The target is the acetolactate synthase small subunit from Celerinatantimonas, possibly a single domain of it: MNQHTFEMQTRSAPEVLERILRVTRHRGFTVKSMQMDELGSEQAIRIRFTVCSERSISLLFNQLNKLIDVAQINELCNDQQQKWA

The starting antibody Fv, with its heavy (HC) and light (LC) chains each numbered sequentially: VH: QVQLVQSGAEVKKPGSSVKVSCKASGGIFSKDVFSWVRQAPGQGLEWMGGIVVFFGKTNYAQKFQGRVTITADESTSTAYMELSSLRSEDTAVYYCARDKDPESEIVGGDLLVIAIWGQGTTVTVSS VL: QSALTQPASVSASPGQSITISCTGTSSDLGEDDTVSWYQQHPGKAPKLLIFDNNTRPSGVSHRFSGSKSGNTASLTISGLQAEDEADYYCASLLAAPAYVFGTGTKVTVL

All structures and binding effects here are computed predictions, not measurements.

Q: HC V33 rests against target I68, and LC A95 against target N65. What do HC V33→D and LC A95→S do together?

A: Computed binding goes down sharply. The mutant cannot be placed reliably on the target, so its contacts are unknown. Putting a charge against the hydrophobic I68 is a plausible cost, though the edits are not separated. The starting design remains the incumbent.

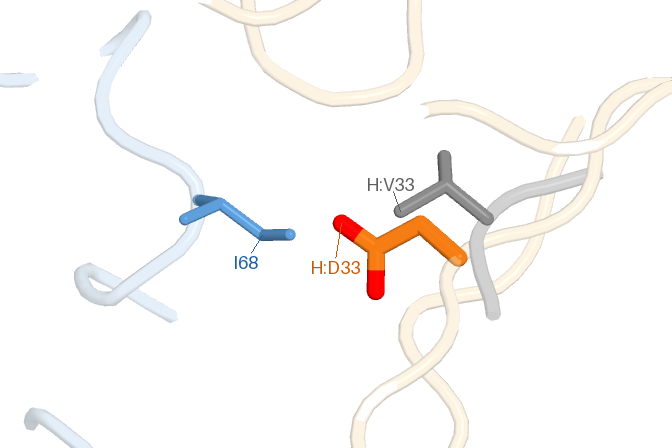
HC V33→D beside target I68, with the old side chain gray, the new one orange and the target blue. These views use one predicted model apiece and draw its polar contacts as dashes; the text goes by what most predictions agree on, which may be fewer bonds.

Q: HC K57 hydrogen-bonds to the backbone of target A71. LC A96 makes a backbone-to-backbone hydrogen bond with target N65 and nestles against K66 and I68. How do HC K57→Y and LC A96→M fare?

A: The mutant is a far poorer predicted binder, with no trustworthy pose. Tyrosine may not reproduce lysine's hydrogen bond, and methionine may be too large where the backbones meet.

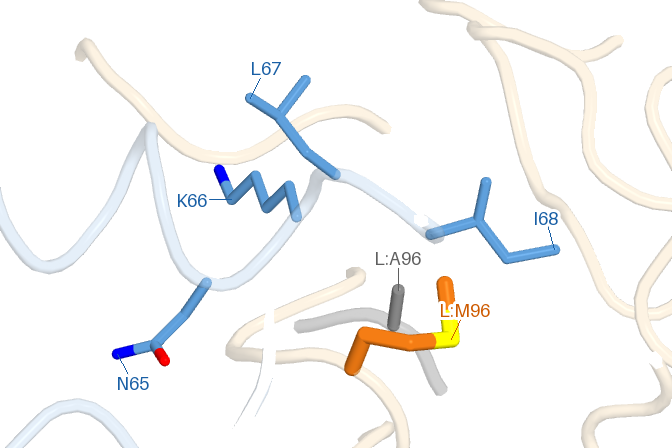
LC A96→M with target N65, K66, L67 and I68.

Q: HC K57 bonds to the backbone of target A71, and LC E31 forms a salt bridge with target R55. What follows from HC K57→E with LC E31→D?

A: The modelled interaction gets much weaker, and no dependable pose emerges. Glutamate, like tyrosine, lacks the flexible, positively charged donor of lysine, which may matter here. The shorter aspartate might also fall short of R55.

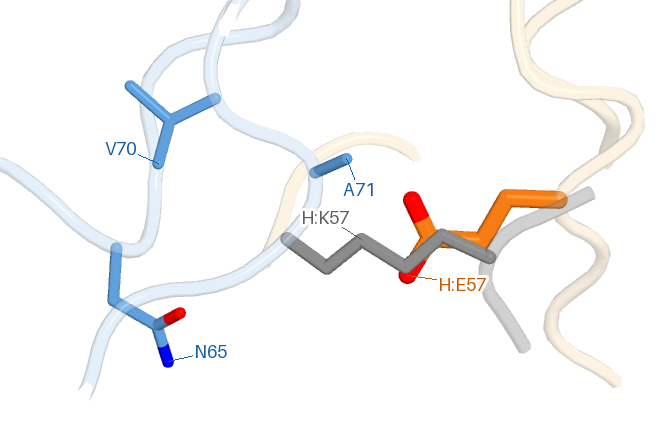
HC K57→E with target N65, V70 and A71.

Q: HC F55 lies across target Q9, T10, R11, D69 and A71, while LC A95 touches target N65. What happens with HC F55→V and LC A95→S?

A: The pair is expected to reduce affinity greatly, and the binding mode becomes uncertain. Valine probably cannot cover the surface that the flat phenyl ring spans, though the serine could contribute.

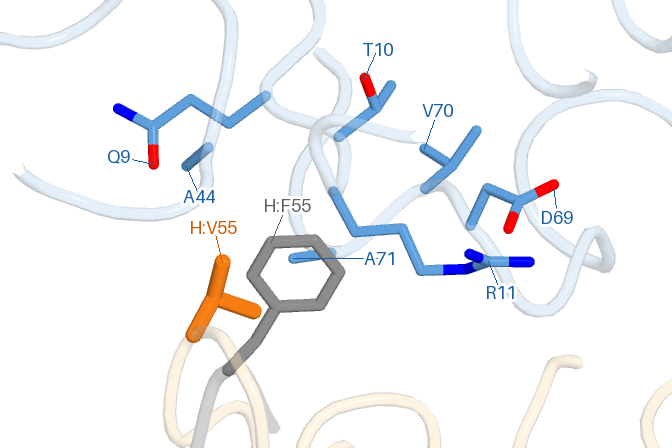
HC F55→V among target Q9, T10, R11, D69, V70 and A71.

Q: HC K31 and LC T34 have no stable target contact, and HC V107 only grazes target R19. What comes of HC K31→E, HC V107→T and LC T34→P?

A: Computed binding is about the same, and the incumbent stays. HC E31 brushes target R11, HC T107 makes no lasting contact, and LC P34 meets target K66. These peripheral changes seem to add little overall.

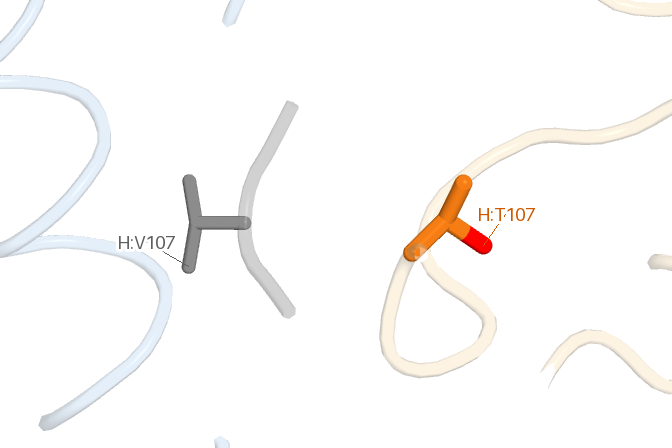
HC V107→T, with the old binder laid onto the new pose and no target residue near enough to draw.

Q: HC V107 grazes target R19, LC N54 has no regular contact, and LC L93 leans on target K66. How does a mutant with HC V107→T, LC N54→S and LC L93→Q compare?

A: It is a better predicted binder and becomes the incumbent, carrying all three edits forward. LC Q93 still lies against K66 and adds a hydrogen bond to its backbone, while LC D32 loses its own backbone bond to K66. Neither HC T107 nor LC S54 holds a contact. Glutamine is the likeliest contributor, offering a similar bulk to leucine plus a polar tip, but it is not tested alone.

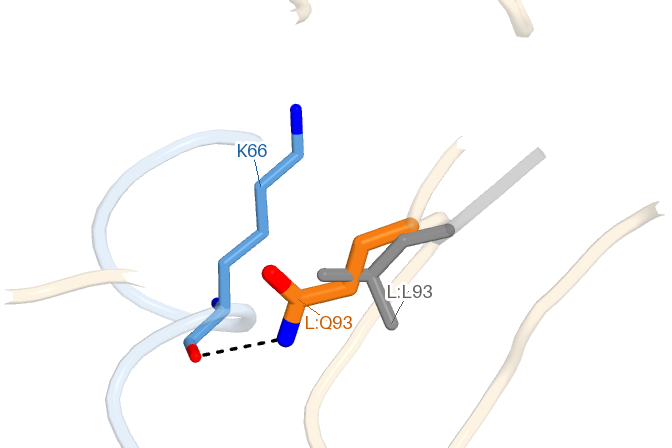
LC L93→Q beside target K66.

Q: HC F54 contacts target R11 and Q43, and LC A95 contacts target N65. What is the effect of HC F54→Y with LC A95→S?

A: The modelled interaction is essentially unchanged, so neither edit is kept. HC Y54 retains R11 but not Q43, LC S95 retains N65, and LC A96 loses touch with K66. Serine appears tolerable here, which points toward HC V33→D and HC F55→V as the causes of the earlier drops in which it took part.

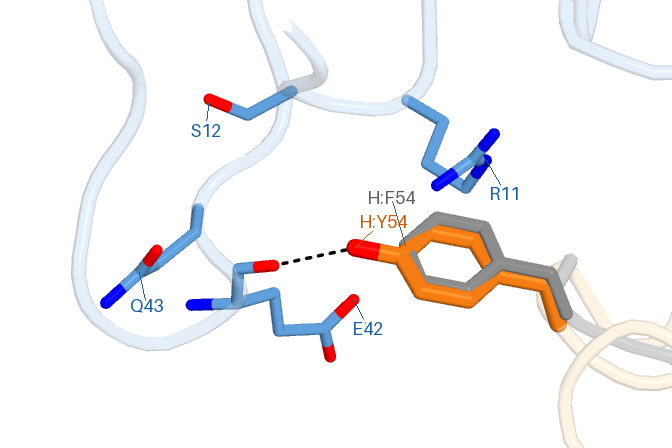
HC F54→Y with target R11, S12, E42 and Q43.

Q: In the incumbent, HC D110 forms salt bridges with target R19 and R22, and HC L111 touches target K66. LC D32 pairs with target R27 and bonds through its backbone to Q63. What do HC D110→Q, HC L111→V and LC D32→Y do?

A: Computed binding falls steeply, leaving no credible pose to inspect. The mutant removes acids facing arginines and shortens a side chain beside K66, but this result cannot tell those effects apart.

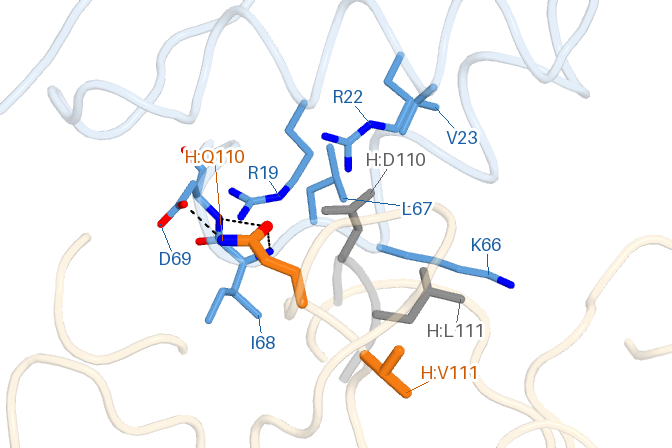
HC D110→Q and HC L111→V with target R19, R22, V23 and K66 through D69.

Q: HC D101 makes no consistent contact, while HC D110 pairs with target R19 and R22. How do HC D101→N and HC D110→Q fare?

A: They are expected to enhance affinity, and both enter the incumbent. HC N101 settles against target I68. HC Q110 stays against R19, and HC E103 takes over the salt bridges to R19 and R22. The backbone of HC T107 gains a hydrogen bond to target H26, while HC F54 loses Q43. A neutral amide probably suits the neighborhood of I68 better than a charge, and the arginines still have an acidic partner. HC D110→Q alone is thus unlikely to explain the previous drop.

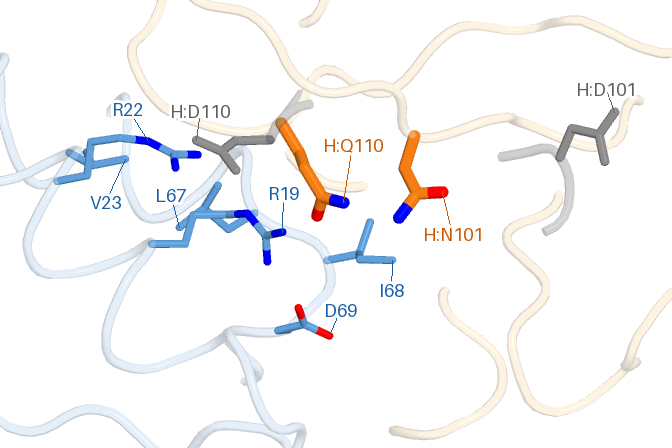
HC D110→Q and HC D101→N with target R19, R22, V23, L67, I68 and D69.

Q: HC F55 covers target T10, R11, D69 and A71. HC G109 lightly touches target R19, R22, V23 and L67, and LC A96 sits against target N65, K66 and I68. What about HC F55→Y, HC G109→N and LC A96→G?

A: The modelled interaction gets far weaker, and the pose is unreliable. A hydroxyl may not fit at HC 55, asparagine may crowd the space glycine occupies, and LC 96 loses its methyl group. Any of these could be responsible.

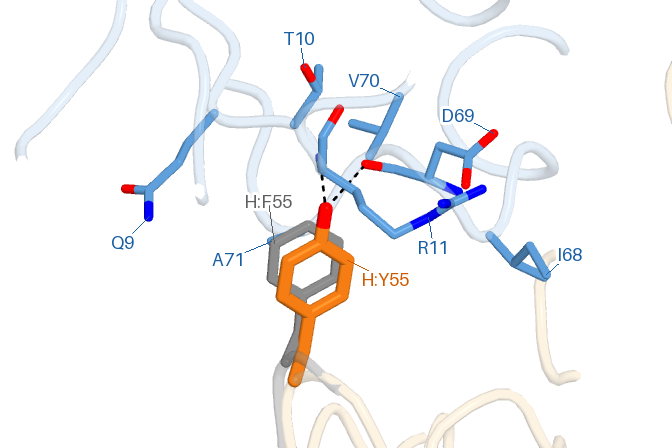
HC F55→Y with target Q9 through R11 and I68 through A71.

Q: LC D32 has a salt bridge to target R27 and a backbone bond to Q63, while LC T34 has no persistent contact. What results from LC D32→Y and LC T34→P?

A: Computed binding goes up, and this mutant is the new incumbent. LC Y32 lies against target H26 and R27, and LC P34 holds no contact. HC F54 regains target Q43 and HC F55 adds V70, while HC T107 loses its bond to H26. An aromatic ring can lie along histidine and arginine side chains, which may outweigh the salt bridge, and proline may stiffen the loop. Since tyrosine is accepted here, the earlier drop involving it may reflect HC L111→V or the different background.

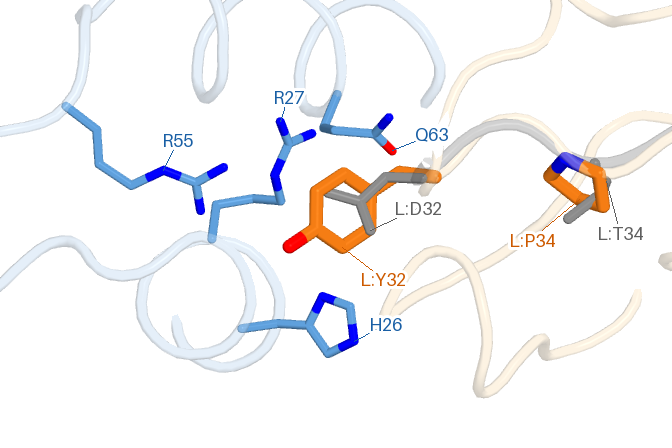
LC D32→Y and LC T34→P with target H26, R27, R55 and Q63.

Q: HC E103 pairs with target R19 and R22, LC Y32 lies on target H26 and R27, and LC Q93 hydrogen-bonds with target K66. How do HC E103→D, LC Y32→D and LC Q93→L compare?

A: The result is a much poorer predicted binder. HC D103 only skims R19, and LC L93 touches K66 without hydrogen bonds. LC D32 recovers the R27 salt bridge and a backbone bond to K66 but leaves H26. The bonds from HC K57 to target V70 and from HC E105 to H26 also disappear. Aspartate seems too short at HC 103, although all three edits may cost something.

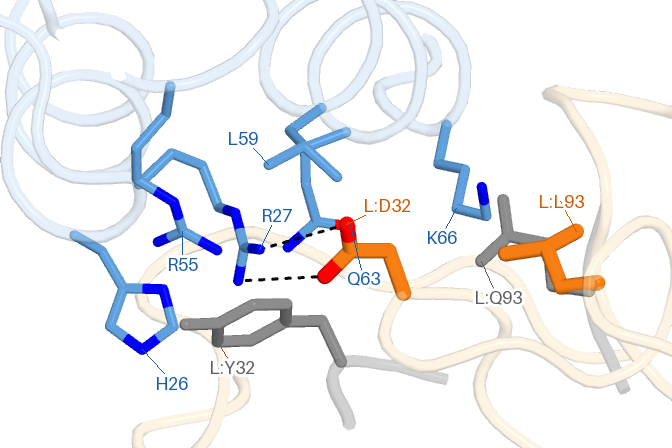
LC Y32→D and LC Q93→L with target H26, R27, R55, L59, Q63 and K66.

Q: HC E105 bonds through its backbone to target H26, and LC Y32 contacts target H26 and R27. What do HC E105→K and LC Y32→Q do?

A: Predicted affinity holds roughly level, and the incumbent stays. HC K105 keeps only a faint contact with H26. LC Q32 rests on R27 and Q63 and makes backbone bonds to Q63 and K66. These may offset the lost ring, so LC 32 apparently need not be aromatic.

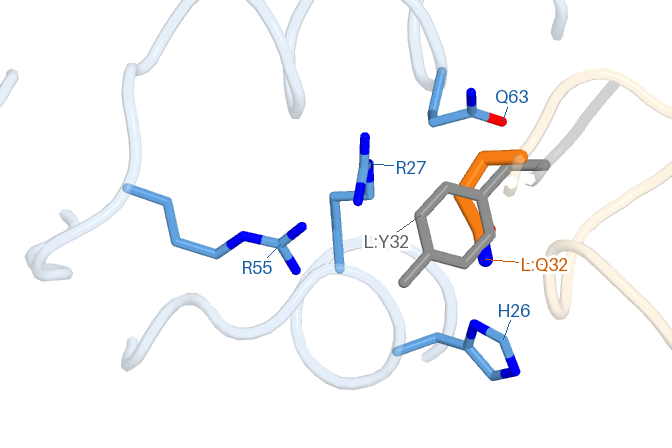
LC Y32→Q with target H26, R27, R55 and Q63.

Q: HC Q110 rests against target R19, and LC Y32 against target H26 and R27. What happens when HC Q110→D and LC Y32→D restore the original aspartates?

A: Computed binding goes down by a wide margin. HC D110 forms a salt bridge with R19 and LC D32 with R27, but HC E103 loses its bridges to R19 and R22, and HC E105 its bond to H26. The acids at HC 103 and 110 may compete for the same arginines, so adding a charge need not add attraction. Losing the tyrosine may also count.

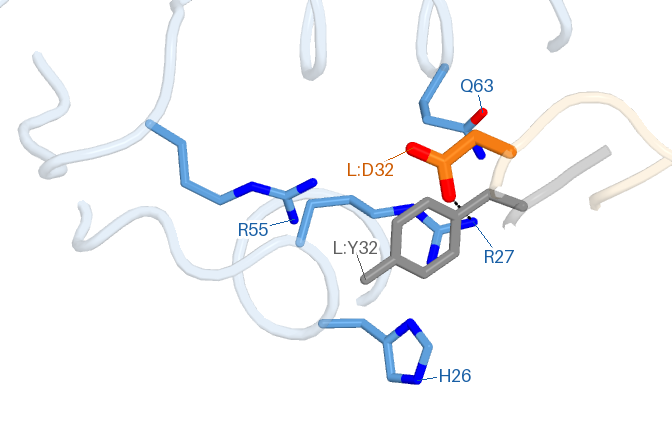
LC Y32→D with target H26, R27, R55 and Q63.

Q: HC Q110 touches target R19, LC Y32 touches target H26 and R27, and LC Q93 bonds with target K66. What comes of HC Q110→Y, LC Y32→D and LC Q93→L?

A: These edits are expected to reduce affinity substantially. HC Y110 contacts target L67 and hydrogen-bonds to Q63, LC D32 pairs with R27, and LC L93 scarcely reaches K66. HC E103 and HC G108 lose their bonds to R22, and HC E105 its bond to H26. The bulky tyrosine may displace the heavy-chain loop. However, every mutant restoring LC D32 loses that H26 bond and much of its computed binding, so the aspartate is also suspect.

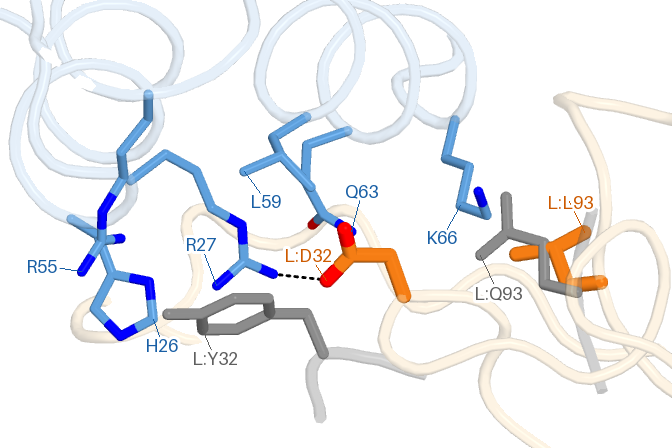
LC Y32→D and LC Q93→L with target H26, R27, R55, L59, Q63 and K66.

The best design is the standing incumbent, a far better predicted binder than the start, with a confidently modelled interface. It carries HC D101→N, V107→T and D110→Q, and LC D32→Y, T34→P, N54→S and L93→Q.

Its sequence is: VH: QVQLVQSGAEVKKPGSSVKVSCKASGGIFSKDVFSWVRQAPGQGLEWMGGIVVFFGKTNYAQKFQGRVTITADESTSTAYMELSSLRSEDTAVYYCARDKNPESEITGGQLLVIAIWGQGTTVTVSS VL: QSALTQPASVSASPGQSITISCTGTSSDLGEYDPVSWYQQHPGKAPKLLIFDNSTRPSGVSHRFSGSKSGNTASLTISGLQAEDEADYYCASQLAAPAYVFGTGTKVTVL

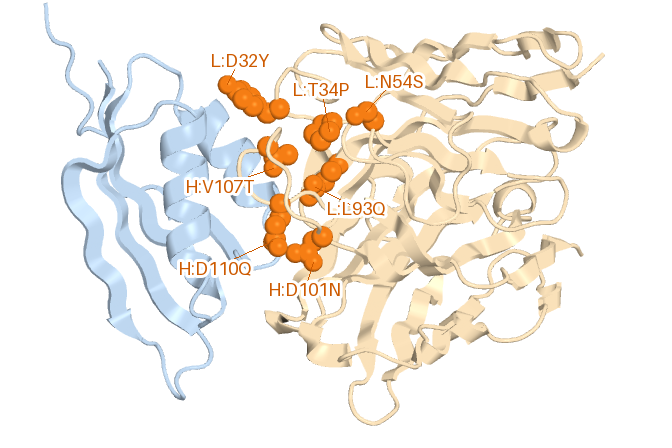
The whole final complex, with the target pale blue, the binder pale orange and the side chains that differ from the start as orange spheres.

The predictions favor uncharged side chains around target I68, supplied by HC V33, N101 and L112 and LC A96. They favor phenylalanine at HC 55 across target T10, R11 and D69 through A71, an aromatic ring at HC 54 beside R11, and lysine at HC 57 to reach the backbone of V70 and A71. Target K66 is held by a salt bridge from LC D33 and hydrogen bonds from LC Q93, with alanine at LC 96 bonding backbone to backbone with N65.

On the arginine-rich helix, the predictions favor selective use of charge: glutamate at HC 103 for target R19 and R22, neutral glutamine at HC 110, and tyrosine or perhaps glutamine at LC 32 beside R27. The backbones of HC E105 and G108 add bonds to target H26 and R22.

They disfavor a charge beside I68, a shorter acid at HC 103, a return to aspartate at HC 110 or LC 32, and the replacements tried at HC 55, HC 57 and LC 96. Because edits always come in groups, each preference is an inference from the combinations tried.